# Designing a minibinder for a pyridoxamine 5'-phosphate oxidase putative domain

The target, a pyridoxamine 5'-phosphate oxidase putative domain-containing protein from Pseudomonadota: MTEAIFRGISGRLHRFSVHRPHEQFAVAPAVYCFARPGPGGRGWTPLFLSRTGNLAKRLASHEQWPEAQLLGATHILIHQHDERDAREYVEADLAEALRPSMNGPFFDAELTETAEEGVVRLVWAA

The starting 66-residue minibinder: RLFIEDGRAVLELTLEEVEEAFREVVADDDEDEGGPPPDYEPSLSDRRRALERLFSRARRAWRRAQ

A model of the two together, with the target as the first chain:
Amino acid sequence: MTEAIFRGISGRLHRFSVHRPHEQFAVAPAVYCFARPGPGGRGWTPLFLSRTGNLAKRLASHEQWPEAQLLGATHILIHQHDERDAREYVEADLAEALRPSMNGPFFDAELTETAEEGVVRLVWAA
Amino acid sequence: RLFIEDGRAVLELTLEEVEEAFREVVADDDEDEGGPPPDYEPSLSDRRRALERLFSRARRAWRRAQ
């Protein structure tokens, strides 16, 4: 079984198992990552990082997977954890460190809210 | 809706769309725990995940309109 290890902004190492996208994923809570092979075929370049309480359900129809494929995604990396707070921590720790391209543009986005109009505007560099 | 303004990308959403996306991501993460407590407020990471979904939907719609 192939593993991937990423270092979070805290300095902690987080271990992920490497899976093909068409595997039958378990009903299990996890942090997951859409990834392509890293430079020179070494390691993994994370494209999208998120979390779910149910991998099987979430990955059966994931609206962001087609975009990840266009960016070269070949695998889904899984860090299974039963505790919601732990999954939230792992996701946040890695998102800040790795800044996957699909987790933007909101890293640099300006949020403008016009509460009187009931409209929310998100603005970022195109 | 998604559009370009002054060389920058803009995503406009109704408050209802934003709130629905928040409920979706919170429910997704709590599937195995019986749901969030009453008065739960979305965390920063919940908001991030909701916006990621909304961006993906808006980009797909924009591409179909081209």
């Amino acid at each position: 079984m192939t593993e991937a290890i990423f270092r979070g902004i805290s300095g902690r190492l987080h271990r992920f198992s490497v899976h093909r996208p068409h595997e039958q994923f378990a009903v299990a809570p996890a942090v997951y990552c859409f990834a392509r092979p890293g430079p020179g075929g070494r390691g993994w370049t994370p494209l999208f990082l998120s979390r779910t309480g149910n991998l099987a359900k979430r990955l059966a129809s994931h609206e962001q997977w087609p975009e990840a494929q266009l960016l070269g995604a070949t695998h889904i990396l899984i860090h299974q954890h039963d505790e919601r707070d732990a999954r939230e921590y792992v996701e946040a720790d890695l998102a800040e460190a790795l800044r996957p391209s699909m987790n933007g543009p909101f890293f640099d986005a300006e949020l403008t809210e016009t509460a009187e109009e009931g409209v929310v505007r998100l603005v970022w560099a195109a | 809706r998604l559009f370009i303004e002054d060389g920058r990308a803009v995503l406009e959403l109704t408050l209802e769309e934003v709130e629905e996306a928040f409920r979706e991501v919170v429910a997704d993460d709590d599937e195995d725990e019986g749901g969030p407590p009453p008065d739960y407020e979305p965390s920063l990471s919940d908001r991030r995940r909701a916006l990621e979904r909304l961006f993906s939907r808006a980009r797909r719609a924009w591409r179909r309109a081209q």

The binder's second strand pairs with the target's V120–W124 strand. Its second helix lies against the target's F48, Q64 and F106, while an acidic stretch at the end of its first helix faces the target's R51, R84 and R87. All structures and binding outcomes here are computed predictions, and none comes from an assay.

1. F55→L, in the binder's second helix, comes out ahead of the starting design in the prediction. Leucine keeps the contacts with the target's F106 and W124 and adds P105, while the binder's L51 now reaches F106. A smaller hydrophobic side chain may fit more easily between these rings. This variant becomes the current lead.

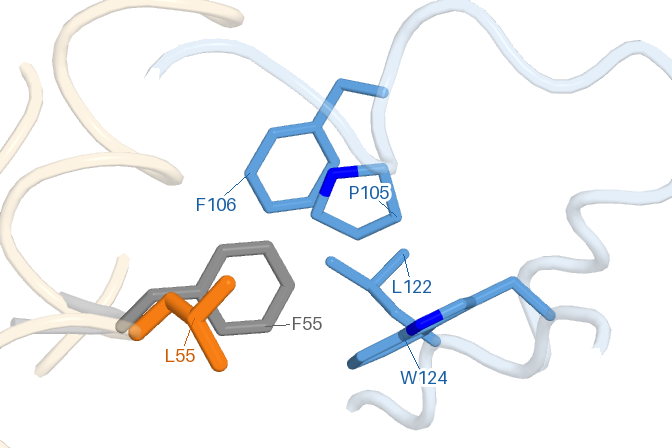
F55→L beside the target's P105, F106, L122 and W124, with the old side chain gray, the new one orange and target residues blue. In every panel, a dashed line is a polar contact in that particular model; the text follows the consensus of the predictions, so the two can differ.

2. Carrying R53→A, the binder is predicted to be weaker than the current lead. Arginine sits near the target's R58, a possible source of repulsion, whereas alanine only grazes the target's E63 and Q64. Removing the charge brings no net benefit, perhaps because a long, positive side chain suits the nearby E63.

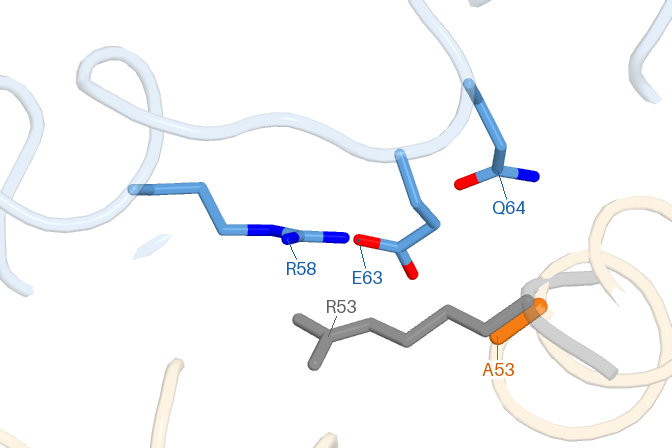
R53→A near the target's R58, E63 and Q64.

3. Modeling suggests that with L11→W the binder retains its affinity. This strand position keeps its backbone hydrogen bond to the target's L122 and still touches W124, though side-chain contact with L122 goes. The extra bulk seems tolerated but unrewarded, so L11 stays.

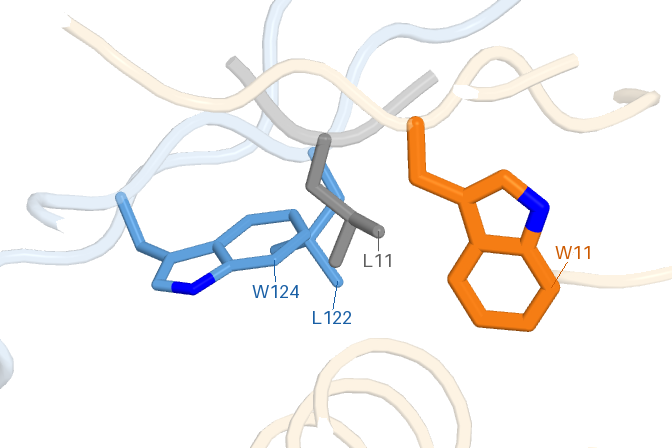
L11→W by the target's L122 and W124, with the old binder laid onto the new pose.

4. Once A9→V is introduced, the binder is expected to bind more tightly. Both residues hydrogen-bond through the backbone to the target's W124 and touch W124 and A126. With the partners unchanged, the gain may come from valine's larger hydrophobic surface and its preference for strands. V9 joins L55 in the current lead.

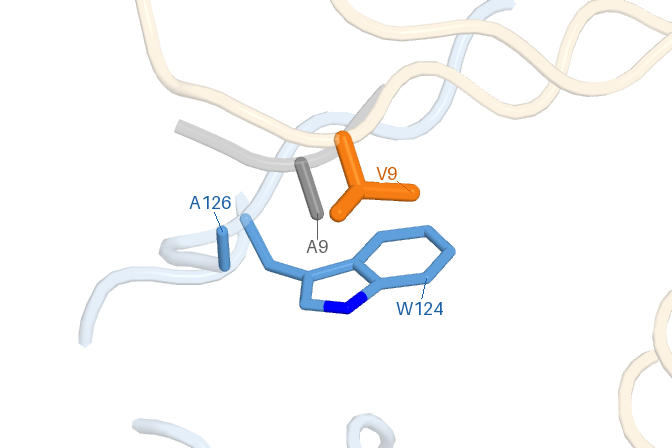
A9→V next to the target's W124 and A126.

5. With R59→K and R60→Q together, the modeled complex seems just as tightly bound. Lysine preserves the salt bridge to the target's E67, and glutamine hydrogen-bonds to the backbone of E63, which R60 only brushes. This end of the second helix appears to accept similar polar residues. Neither substitution is kept.

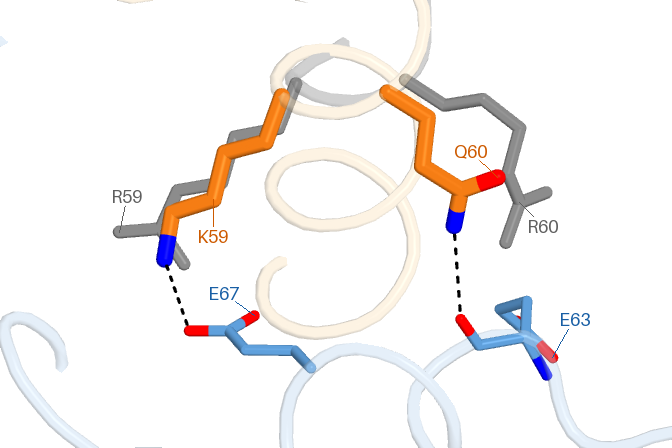
R59→K and R60→Q facing the target's E63 and E67.

6. E33→G is predicted to fall behind the current lead. Neither residue makes lasting contact with the target, so direct contacts do not explain the result. Glycine may loosen the binder's loop, which would fit with the neighboring D32 losing its salt bridge to the target's R87.

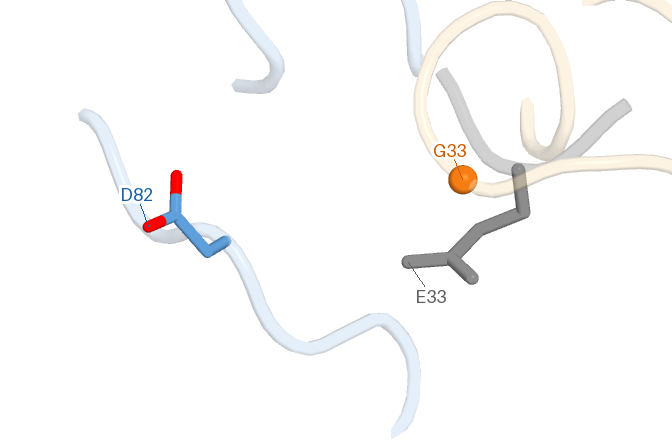
E33→G near the target's D82.

7. Carrying P36→W, the binder probably binds no differently. Proline and tryptophan both stay clear of the target, so the large ring has no partner. Nearby loop contacts shift, with the binder's E31 leaving the target's N54 and K57 for P29, and the substitution is not kept.

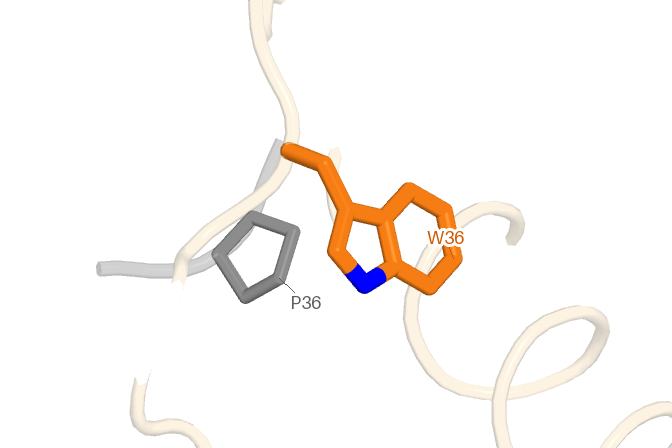
P36→W, with the old binder laid onto the new pose and no target residue close enough to draw.

8. Modeling suggests that E5→R with R59→K costs the binder affinity. K59 again pairs with the target's E67, but reversing the charge at position 5, in the first strand, removes a salt bridge to the target's R121. Since K59 was tolerated in variant 5, E5→R is the likelier cause, although it is not tried alone.

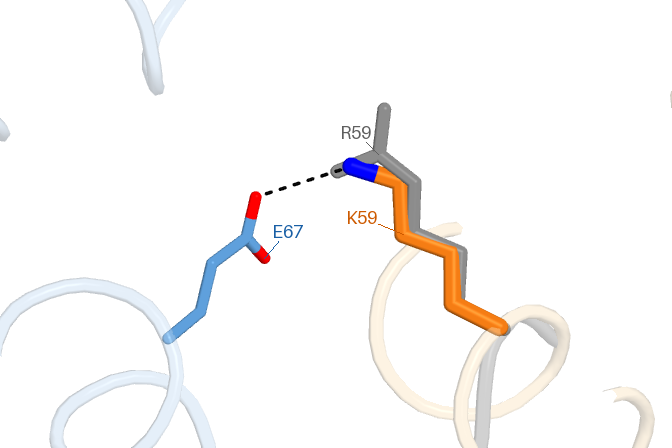
R59→K opposite the target's E67.

9. Once R47→L and L55→F are introduced, the binder becomes weaker in the model. Leucine cannot maintain R47's salt bridge to the target's E113, and the restored phenylalanine touches P105, F106 and W124. Variant 1 favored leucine at 55, so both substitutions may contribute.

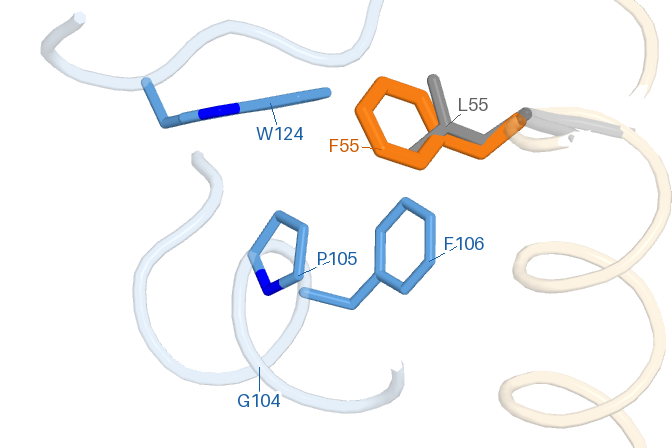
L55→F among the target's G104, P105, F106 and W124.

10. With S56→N, the predicted complex seems far more loosely bound. Serine rests against the target's Q64, midway along the contact made by the second helix. The variant cannot be placed reliably, so its contacts are unknown, but there may be little room here for a larger side chain.

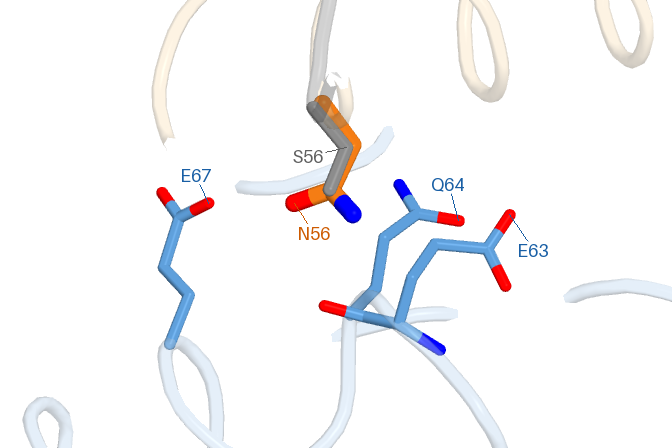
S56→N near the target's E63, Q64 and E67.

11. L15→P comes out far behind the current lead in the prediction. L15, at the start of the first helix, forms a backbone hydrogen bond with the target's G118. Proline still touches G118 but loses that bond. Having no backbone NH to donate, it plausibly frays the end of the strand pairing.

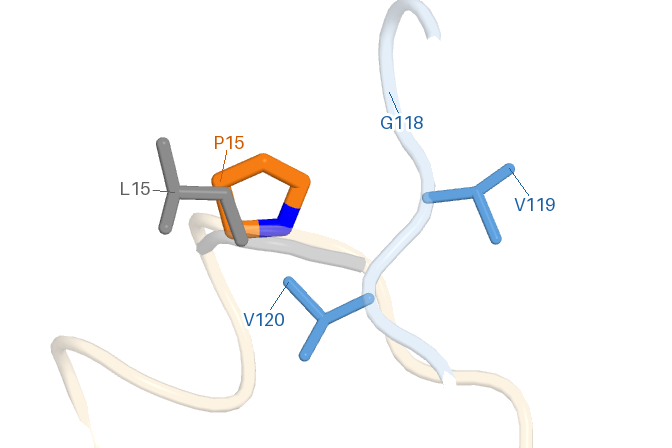
L15→P beside the target's G118, V119 and V120.

12. Carrying R53→D, the binder is probably much weaker. Aspartate forms a salt bridge with the target's R58, but also puts a negative charge near E63, and the binder's R47 and R48 lose target contacts. Together with the alanine result, this suggests that complementing E63 matters more than pairing with R58.

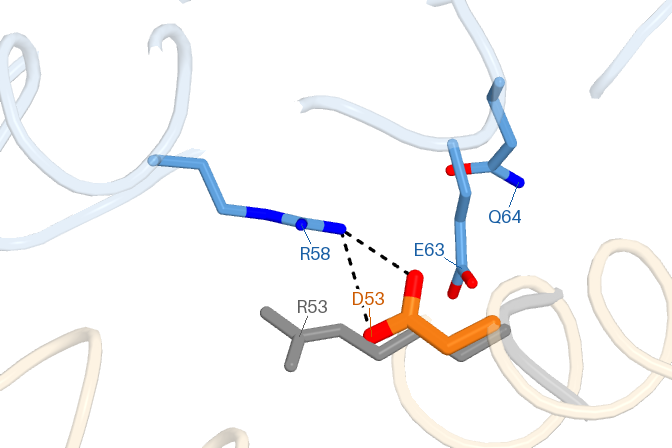
R53→D among the target's R58, E63 and Q64.

13. Modeling suggests that D29→V causes a large loss of affinity. Aspartate lies against the target's R51 and R84 and forms salt bridges with R51 and R87. The valine variant has no dependable binding position to inspect, but an uncharged, greasy side chain is likely a poor match for this arginine cluster.

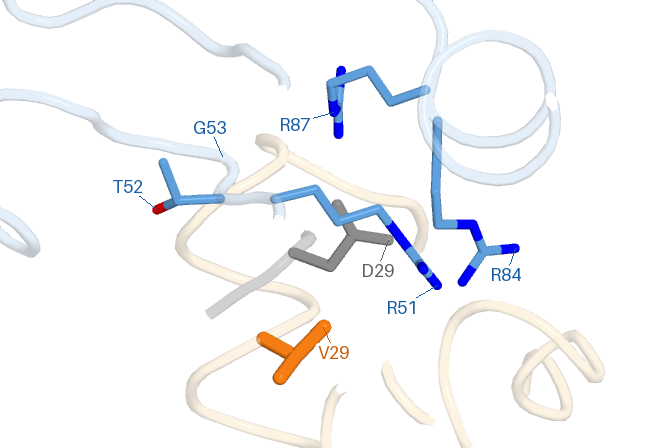
D29→V by the target's R51, T52, G53, R84 and R87, with the variant laid onto the earlier pose.

14. Once D46→S is introduced, predicted binding is neither tighter nor weaker. A salt bridge from the second helix to the target's R51 becomes a hydrogen bond. A neutral polar partner seems sufficient, perhaps because the binder's D29 already offsets that charge. The current lead keeps D46.

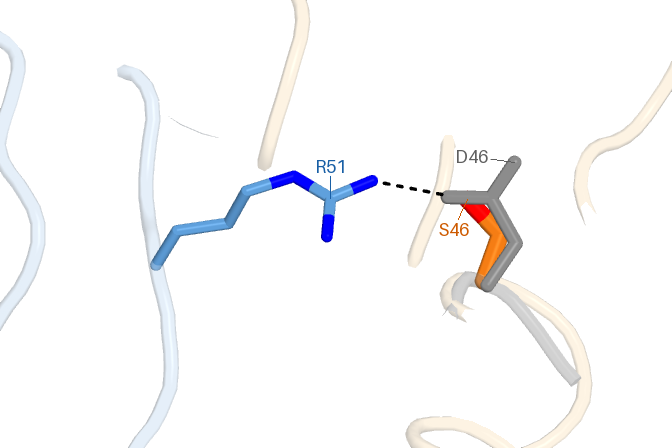
D46→S next to the target's R51.

15. With E52→D, the modeled complex seems more loosely bound. Glutamate touches the target's F48, N103 and F106 and hydrogen-bonds to N103. The shorter aspartate adds hydrogen bonds involving Q64 and G104 but no longer reaches F106. Length, and the aromatic contact it allows, may be worth more than those bonds.

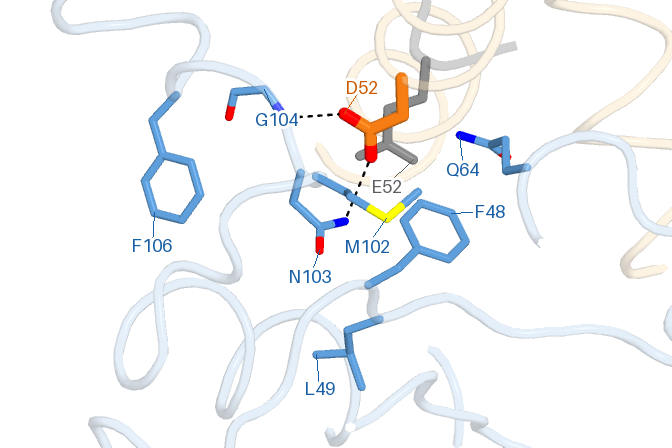
E52→D near the target's F48, Q64, N103, G104 and F106.

16. R47→E is expected to come out behind the current lead. The salt bridge to the target's E113 gives way to two negative charges in close range. This substitution comes alone, unlike R47→L in variant 9, and supports a preference for positive charge here.

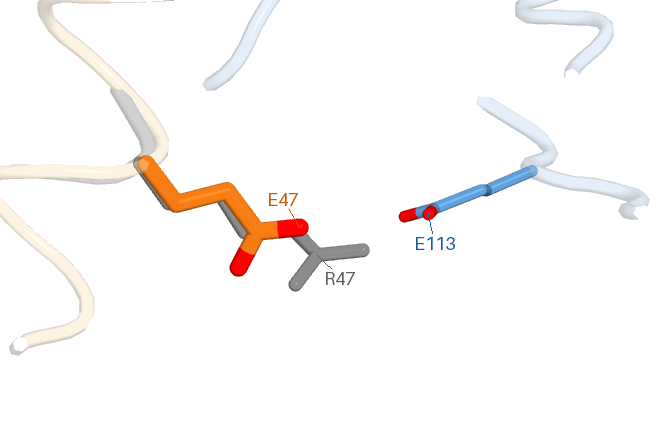
R47→E opposite the target's E113.

17. Carrying D29→E, the binder probably binds about as well as the current lead. Glutamate keeps the salt bridges to the target's R51 and R87 and the contact with R84, losing the backbone hydrogen bond to R87. Set beside valine, this suggests that charge matters more than exact length. D29 stays.

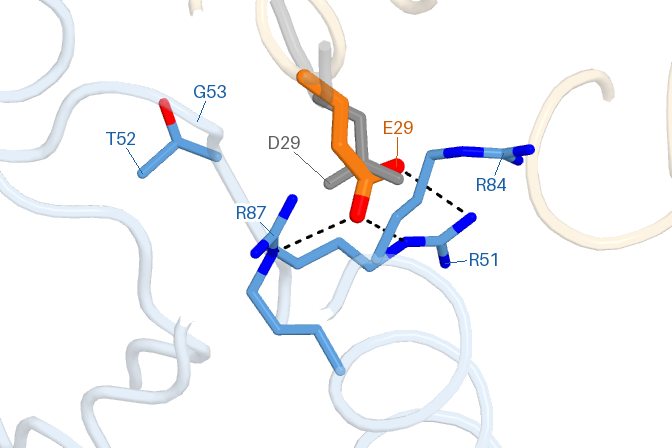
D29→E by the target's R51, T52, G53, R84 and R87.

18. Modeling suggests that D30→R with E52→Q brings a large gain in affinity. Glutamine keeps the contacts with the target's F48, N103 and F106, hydrogen-bonds to N103's backbone and uses its own backbone to bond with Q64. A neutral amide may be easier to bury there than an acid. R30 gives up a salt bridge and sits against the like-charged target R84, but the binder's E33 now pairs with R84, and its R53 with the target's E63. Neither substitution is tried alone, so the credit is shared, and both are kept.

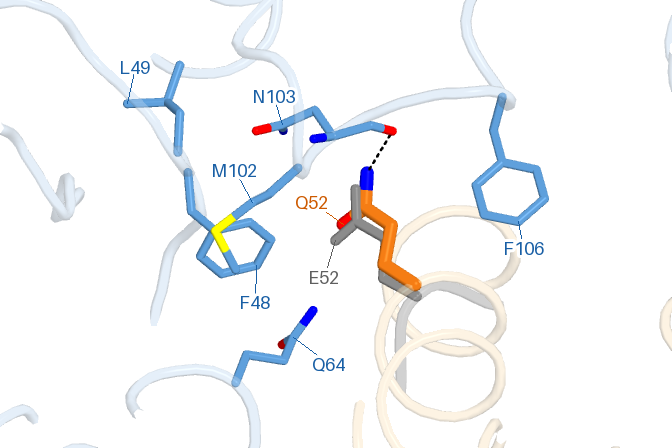
E52→Q near the target's F48, Q64, N103 and F106.

The best design combines A9→V, D30→R, E52→Q and F55→L, and is predicted to bind far better than the start, with a confidently modeled interface.

Its sequence: RLFIEDGRVVLELTLEEVEEAFREVVADDREDEGGPPPDYEPSLSDRRRALQRLLSRARRAWRRAQ

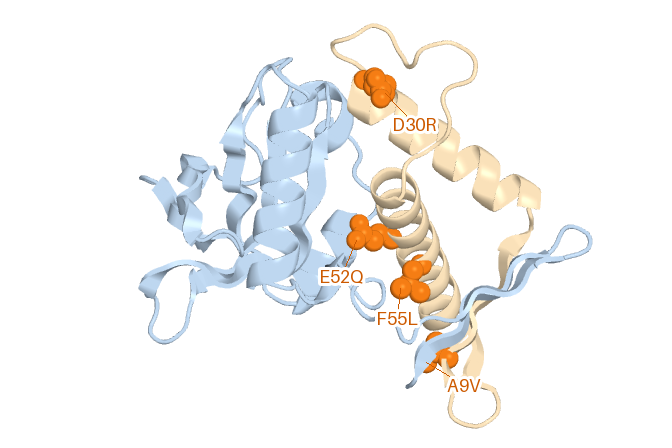
The final complex, with the target pale blue, the binder pale orange and the side chains that differ from the start as orange spheres.

The predictions favor a binder that keeps its backbone paired with the target's G118–W124 stretch, with valine at binder position 9 and leucine sufficient at 11. Against the target's F48, F106 and W124, they favor leucine at 55 and a long polar side chain at 52, where glutamine does well in combination with R30. Position 56 does better as a small serine beside the target's Q64.

Around that core, the models favor an acid at binder position 29 for the target's arginine cluster, arginine at 47 and 53 near the target's E113 and E63, and probably glutamate at 5 for R121. Positions 36, 46, 59 and 60 tolerate the changes tried. The predictions argue against proline at 15, valine at 29, glycine at 33, asparagine at 56, alanine at 53, and the acids tried as replacements at 47, 52 and 53.